# Binding a Mixed Polar and Hydrophobic Surface of a DUF4783 Protein

A binder that covers exposed β-strands must bury their hydrophobic side chains while compensating nearby polar groups for lost water. The site on the *Sphingobacterium* DUF4783 domain-containing protein posed this problem, with methionine and aromatic rings lying among charged residues and beside a polar loop.

Target sequence: MKKWIIVATIFLSFLSSFARGWRQDIAENILSSLRAGNSKDLAKNFASTVSVAVKQEDGVYSKFQAELILNEFFRQNKPSSARIMQKMNSNSSNAYYVFSLKTQREQYRVFTKLIENNDVLYISEIRFEPVPVK

Starting minibinder, 92 residues: SELERLLRELDRAEREDNLEEMKKLQLEIIDVIRREFGGGKVFPPNKPTFKWIIEELKAPSPNPREKQIKNAKDFVKALKDIVEEIKEEAAQ

The predicted pose of the binder on its target:
């Protein structure tokens, strides 16, 4: 085997690894959407069917229905800040992210369960639970 | 207290990368929390992290041991954070 074939193979391996390192962090995308109160951006991360619990809503919805529910929630509860509290990777390739969300009215803990489909994580469950103010 | 002893043992297991001990201690700590703060009952729905920890600890894992240890440490951190939150709530 010629030396330059081996070098090219090594170089292609580096390109693949380098490209993978630029993959966008879904936790940051979710955080940015929560901080902005942007249900359209948040819904880009939804699976086709998503379990949503927020205020009086608690059910399983289409991605589009979930976007509308969260749009109304953010309209009534405008965010002022958000942060990541926990990032948990499952041994089954799922992930669990927990966020703190402050709004003009209340503080929430936002629980998200993510499932992998074709090497992409999607939100399959999102729950907003009120946190007592200190 | 039993909770504080278990938390110290969990810290040691984490430092030693002792996967089996980390898993065992998380279940023991959850049980103690249920007894001390839940009256032996299943936690309220607003604590989904406990449900996720229990499900993860009982599920078989196809991952290499090193990745299992890294993932277990994520759940140890999550458990410690929610234990502190529960203790703060009880003190109010």
């Amino acid at each position: 085997m010629k030396k330059w074939i081996i070098v090219a193979t090594i170089f292609l391996s580096f390109l693949s690894s380098f490209a993978r390192g630029w993959r966008q962090d879904i936790a940051e995308n979710i955080l940015s959407s929560l901080r902005a109160g942007n249900s359209k951006d948040l819904a880009k991360n939804f699976a086709s069917t998503v379990s949503v619990a927020v205020k009086q809503e608690d059910g399983v919805y289409s991605k589009f229905q979930a976007e509308l529910i969260l749009n109304e929630f953010f309209r009534q509860n405008k965010p002022s800040s958000a942060r990541i509290m926990q990032k948990m990777n499952s041994n089954s390739s799922n992930a669990y992210y927990v966020f703190s969300l402050k709004t003009q009215r209340e503080q929430y803990r936002v629980f998200t369960k993510l499932i992998e489909n074709n090497d992409v994580l999607y939100i399959s469950e999102i729950r907003f639970e009120p946190v007592p103010v200190k | 207290s039993e909770l504080e002893r278990l938390l110290r043992e969990l810290d040691r297991a984490e430092r030693e990368d002792n996967l089996e001990e980390m898993k065992k201690l998380q279940l023991e700590i959850i049980d103690v929390i249920r007894r001390e703060f839940g009256g032996g009952k299943v936690f309220p729905p607003n604590k989904p992290t406990f449900k996720w920890i229990i499900e993860e600890l009982k599920a078989p894992s196809p991952n290499p041991r090193e990745k299992q240890i890294k993932n277990a440490k994520d759940f140890v951190k999550a458990l410690k954070d929610i234990v502190e939150e529960i203790k703060e709530e009880a003190a109010q």

Initially, binder helices 3 and 4 covered target Met88, Tyr96 and Phe111, while the intervening loop met target Asn91. Each variant was compared with the reference, the best design up to that point. All structures, and all gains or losses in binding, were computational estimates rather than measurements.

## 1. E56L

Binder Glu56, in helix 3, lay against target Ser90 and Asn91 and hydrogen-bonded to both. When the E56L variant was compared with the reference, its predicted binding was judged worse. It could not be placed reliably on the target, plausibly because a leucine side chain cannot accept the hydrogen bonds offered there.

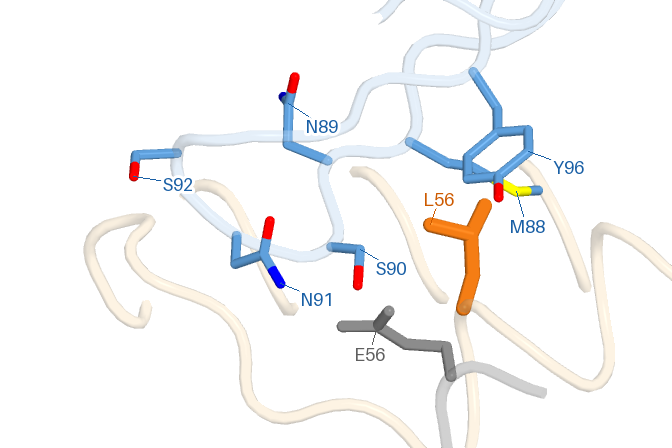
E56L, with the old side chain in gray, the new in orange, and target residues, including Ser90 and Asn91, in blue. The close-ups each come from a single predicted structure, whose polar contacts are dashed; the description keeps to bonds found in a majority of the models.

## 2. P45E

Binder Pro45, in helix 3, made no persistent target contact. The P45E mutant was predicted to bind far more avidly and became the reference. Glutamate also lacked a steady partner, so direct contacts did not explain the gain, although replacing proline may have relieved a backbone constraint.

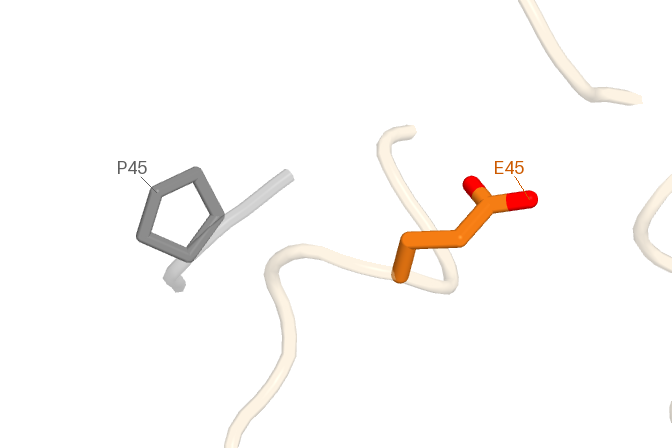
P45E, with the old binder superimposed on the new pose and no target residue near enough to draw.

## 3. W52Y

Binder Trp52, in helix 3, rested against target Met88, Tyr96, Phe111, Thr112 and Lys113. W52Y made for a better predicted binder and was carried forward. Tyrosine touched only target Tyr96 and Phe111, while binder Asn46 gained a hydrogen bond to target Arg109. The smaller ring may have let the helix settle more favorably.

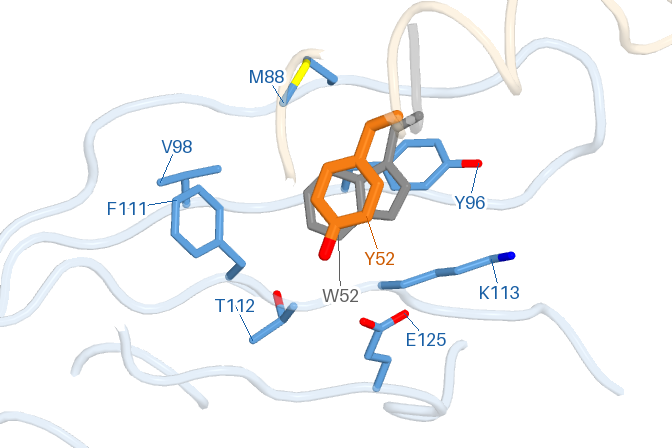
W52Y among target residues including Met88, Tyr96 and Phe111.

## 4. D74Y

Binder Asp74, in helix 4, touched target Met88 and hydrogen-bonded to the backbone and side chain of target Asn89. With D74Y, the modelled complex seemed far more loosely bound than the P45E+W52Y reference. No dependable binding orientation emerged; the bulky ring probably could not reproduce the carboxylate's close polar fit.

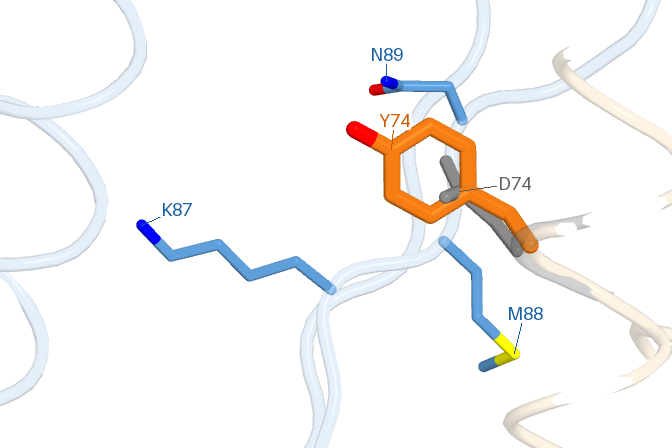
D74Y beside target Lys87, Met88 and Asn89.

## 5. N63H

Asn63, in the binder loop, hydrogen-bonded to the backbone of target Asn91. The N63H variant's computed binding was judged far worse than that of the reference. Histidine kept the bond and added packing there, but despite other new contacts, binder Asn46, Thr49 and Asp74 lost interactions with target Arg109, Met88 and Asn89, respectively. Accommodating the ring may have displaced the binder.

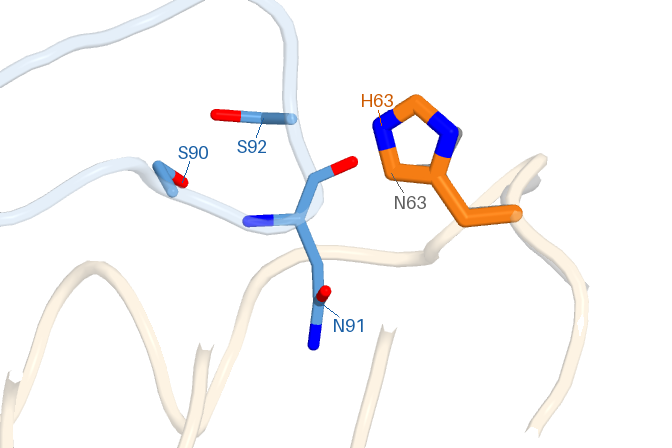
N63H beside target Ser90, Asn91 and Ser92.

## 6. Y52F

Binder Tyr52 lay against target Tyr96 and Phe111. The Y52F mutant, lacking the hydroxyl, was expected to bind less avidly than the reference. Phenylalanine retained both partners and, like tryptophan, also reached target Thr112 and Lys113, while binder Thr49 lost target Met88. The hydroxyl may have helped orient the ring, although it showed no hydrogen bond to the target.

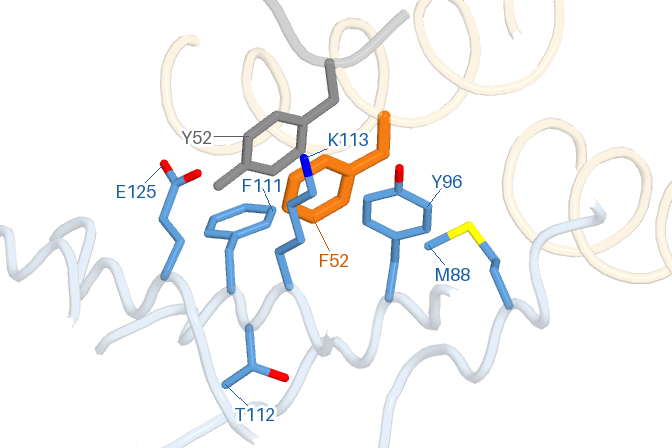
Y52F near target Tyr96, Phe111, Thr112 and Lys113.

## 7. E45D

In the current reference, binder Glu45 touched target Val131. E45D, which preserved the charge on a shorter chain, made for a far worse predicted binder. Aspartate found no lasting partner, and the contacts of binder Asn46, Thr49 and Asp74 suffered as with N63H. Neither negative charge nor the absence of proline therefore seemed sufficient; glutamate's reach or greater helix propensity probably mattered.

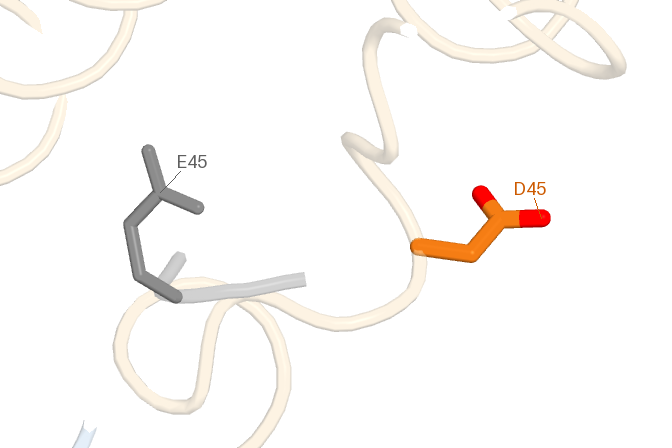
E45D, with the old binder overlaid on the new pose and no target residue within drawing distance.

## 8. Y52K

Y52K replaced the binder ring adjoining target Tyr96 and Phe111 with a flexible cation. The modelled complex seemed far more loosely bound, and its geometry was uncertain. Lysine presumably sacrificed aromatic packing while bringing a like charge near target Lys113.

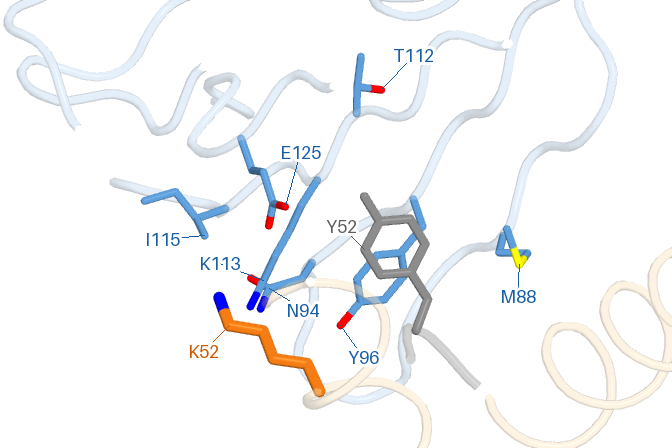
Y52K, superimposed on the earlier pose, near target Met88, Tyr96 and Lys113.

## 9. T49A

Binder Thr49, in helix 3, contacted target Met88. Set against the reference, the T49A variant was judged far worse in predicted binding. Alanine touched target Phe111 instead, suggesting that a lone methyl could not fill the space that branched threonine occupied beside the methionine.

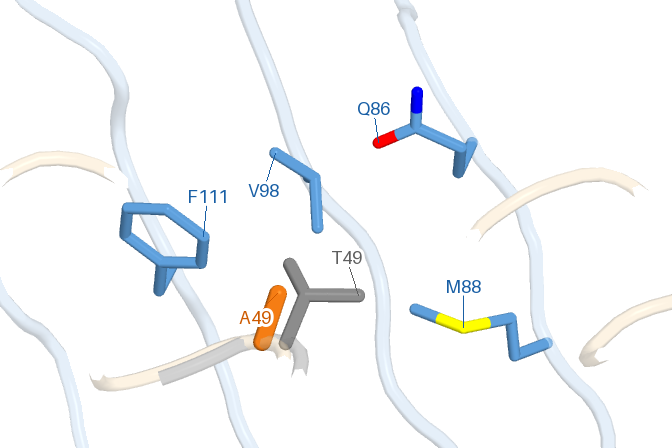
T49A with target Gln86, Met88, Val98 and Phe111.

## 10. S61E

Ser61, in the binder loop, nestled against target Asn91. The S61E mutant was predicted to bind far less avidly than the reference. Glutamate only grazed that residue, and although contacts formed elsewhere, binder Asn46, Thr49 and Asp74 again lost interactions. A long, charged side chain apparently fitted this close approach poorly.

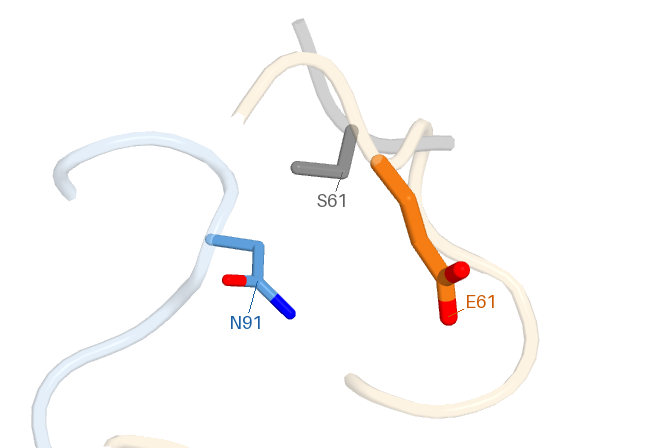
S61E beside target Asn91.

## 11. S61N

S61N exchanged the same binder serine, adjoining target Asn91, for a neutral amide. It made for a worse predicted binder. Asparagine preserved the contact, and binder Glu89 gained a salt bridge to target Lys134, leaving the decline unexplained by contacts. Together, the two substitutions suggested a preference for a small residue.

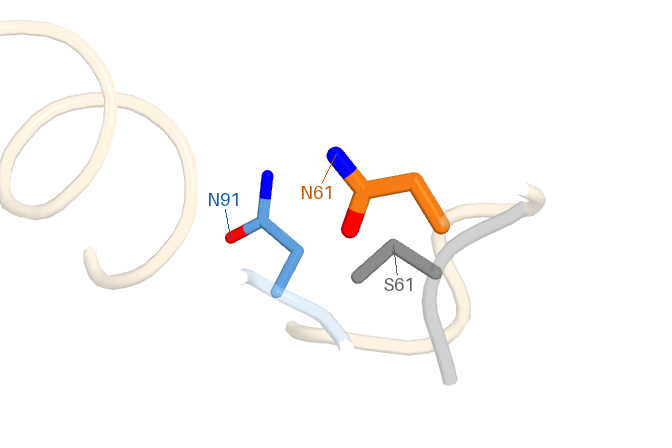
S61N next to target Asn91.

## 12. D74Q

Binder Asp74 combined contact with target Met88 and hydrogen bonds to target Asn89. With D74Q, the computed complex seemed more loosely bound. Glutamine retained these interactions and also touched target Lys87. Its polar group may explain why the penalty was milder than with tyrosine, while aspartate's charge or compactness apparently remained preferable.

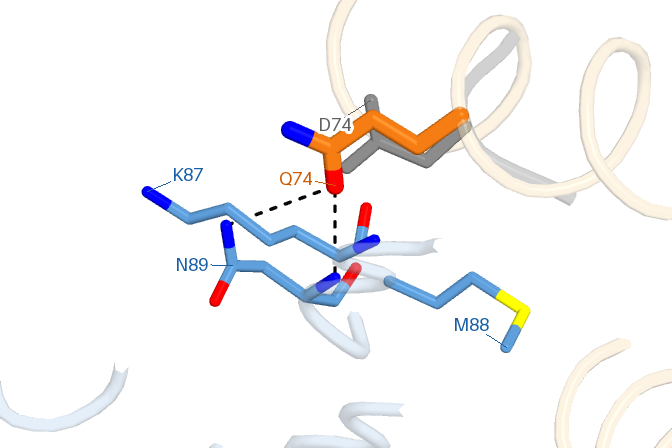
D74Q with target Lys87, Met88 and Asn89.

## 13. E55G

Binder Glu55, in helix 3, formed a hydrogen bond with target Tyr96 and a salt bridge with target Lys113. The E55G variant's modelled binding was judged far worse than that of the reference. Glycine kept neither interaction, and binder Glu56 traded a hydrogen bond to target Asn91 for one to target Tyr96. Losing the carboxylate and loosening the helix may both have contributed.

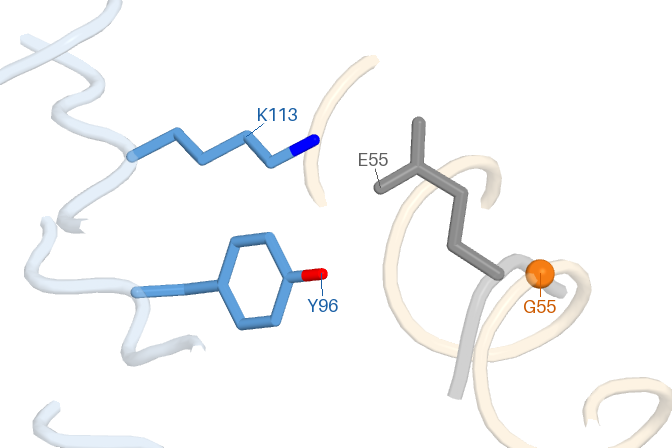
E55G beside target Tyr96 and Lys113.

## 14. E85Y

Binder Glu85, in helix 4, formed a salt bridge with target Arg109. The E85Y mutant was expected to bind far less avidly. Tyrosine merely brushed target Arg109, Val131 and Pro132. A new bridge from binder Glu89 to target Lys134 apparently could not compensate for the lost charge pair.

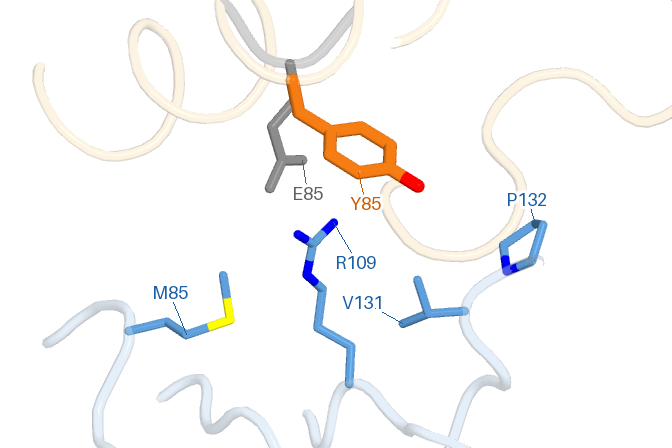
E85Y near target Met85, Arg109, Val131 and Pro132.

## 15. D81E

Binder Asp81, in helix 4, made only marginal contact with target Met85 and Gln86. D81E made for a worse binder in the predictions. The longer side chain gained a hydrogen bond to target Gln86, so contacts alone did not explain the result; immobilizing and desolvating glutamate may have cost more than the bond returned.

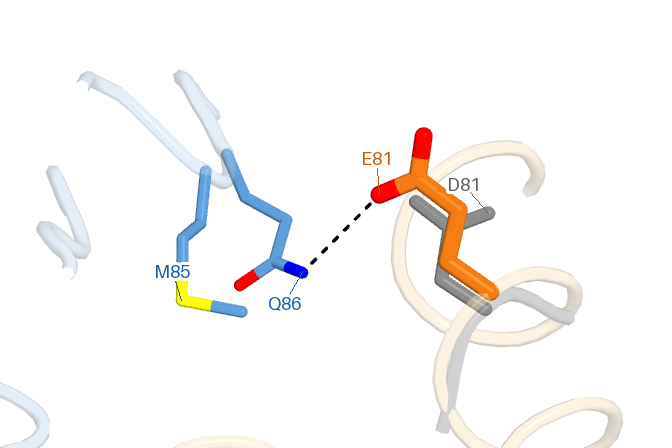
D81E beside target Met85 and Gln86.

## 16. E56D

Binder Glu56 hydrogen-bonded to target Ser90 and to both the side chain and backbone of target Asn91. With E56D, the modelled complex seemed far more loosely bound. Aspartate lost the bond to that asparagine's side chain, and binder Asn46, Thr49 and Asn63 also lost contacts, though others formed. Taken with E56L, this suggested that the position needed both polarity and reach.

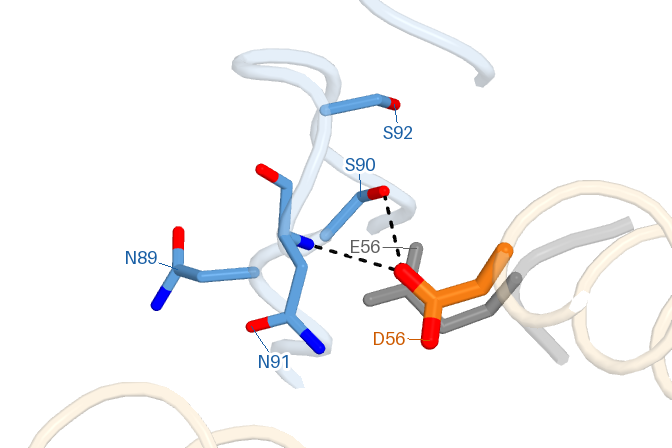
E56D with target Asn89, Ser90, Asn91 and Ser92.

## 17. Y52Q

Y52Q put an amide where the binder's tyrosine had met target Tyr96 and Phe111. On comparison with the reference, the variant's predicted binding was judged far worse. No trustworthy arrangement of the complex was obtained. Because neutral glutamine fared like lysine, loss of the ring was the likelier common cause.

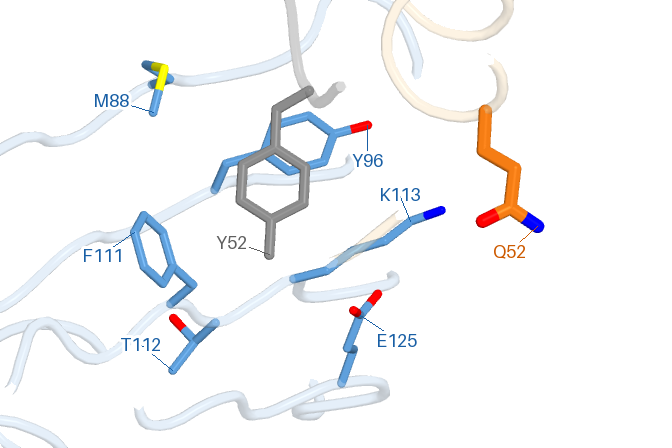
Y52Q, overlaid on the earlier pose, near target Met88, Tyr96 and Phe111.

## 18. P44K

Binder Pro44, in helix 3, had no consistent partner on the target. The P44K mutant was predicted to bind more avidly and became the reference. Lysine made no steady contact either, so the cause remained unresolved; a change in local backbone conformation was one possibility.

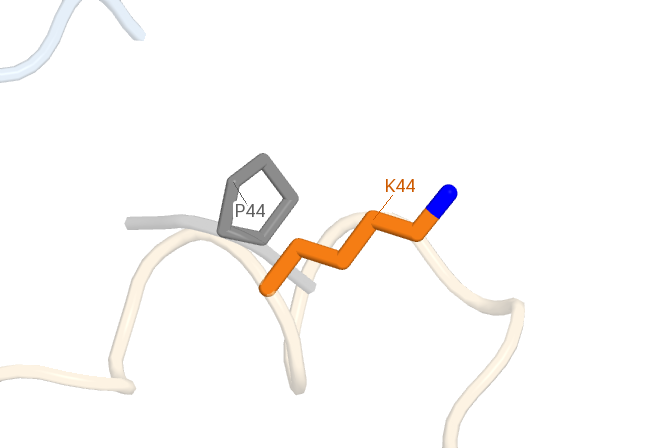
P44K, with no target residue close enough to appear.

## The final design and the preferences of the site

The best design carried P44K+P45E+W52Y. Its predicted binding was far better than that of the start, and its interface was modelled with confidence.

Final sequence: SELERLLRELDRAEREDNLEEMKKLQLEIIDVIRREFGGGKVFKENKPTFKYIIEELKAPSPNPREKQIKNAKDFVKALKDIVEEIKEEAAQ

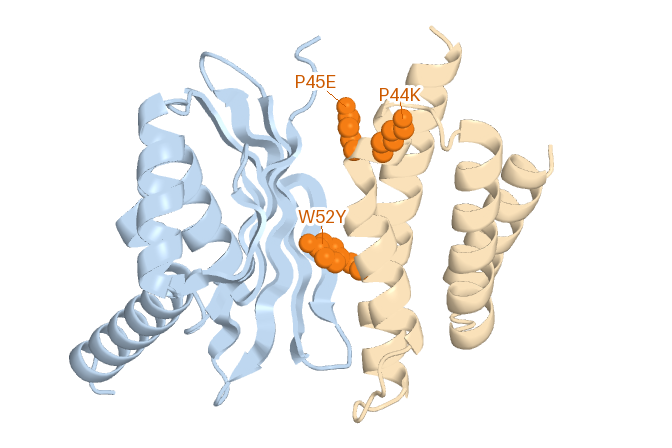
The final complex, with the target pale blue, the binder pale orange and the P44K+P45E+W52Y side chains as orange spheres.

At the hydrophobic center, the predictions favored an aromatic residue at binder position 52, preferably tyrosine, against target Tyr96 and Phe111, and threonine over alanine at position 49 against target Met88. Binder Pro48, Phe75 and Ala78 completed this packing but were not varied.

Around it, they favored closely matched polar groups: binder Glu55 for target Tyr96 and Lys113, binder Glu56 for target Ser90 and Asn91, binder Asp74 for target Asn89, and binder Glu85 for target Arg109. Compact Ser61 and Asn63 suited the binder loop at target Asn91. At the binder's periphery, Lys44 and Glu45 were preferred to proline, and Asp81 to glutamate.

The predictions disfavored removing the binder's ring at position 52, shortening its Glu45 or Glu56, enlarging the two loop residues, or giving up interface carboxylates. Additional contacts alone were a poor guide to predicted affinity.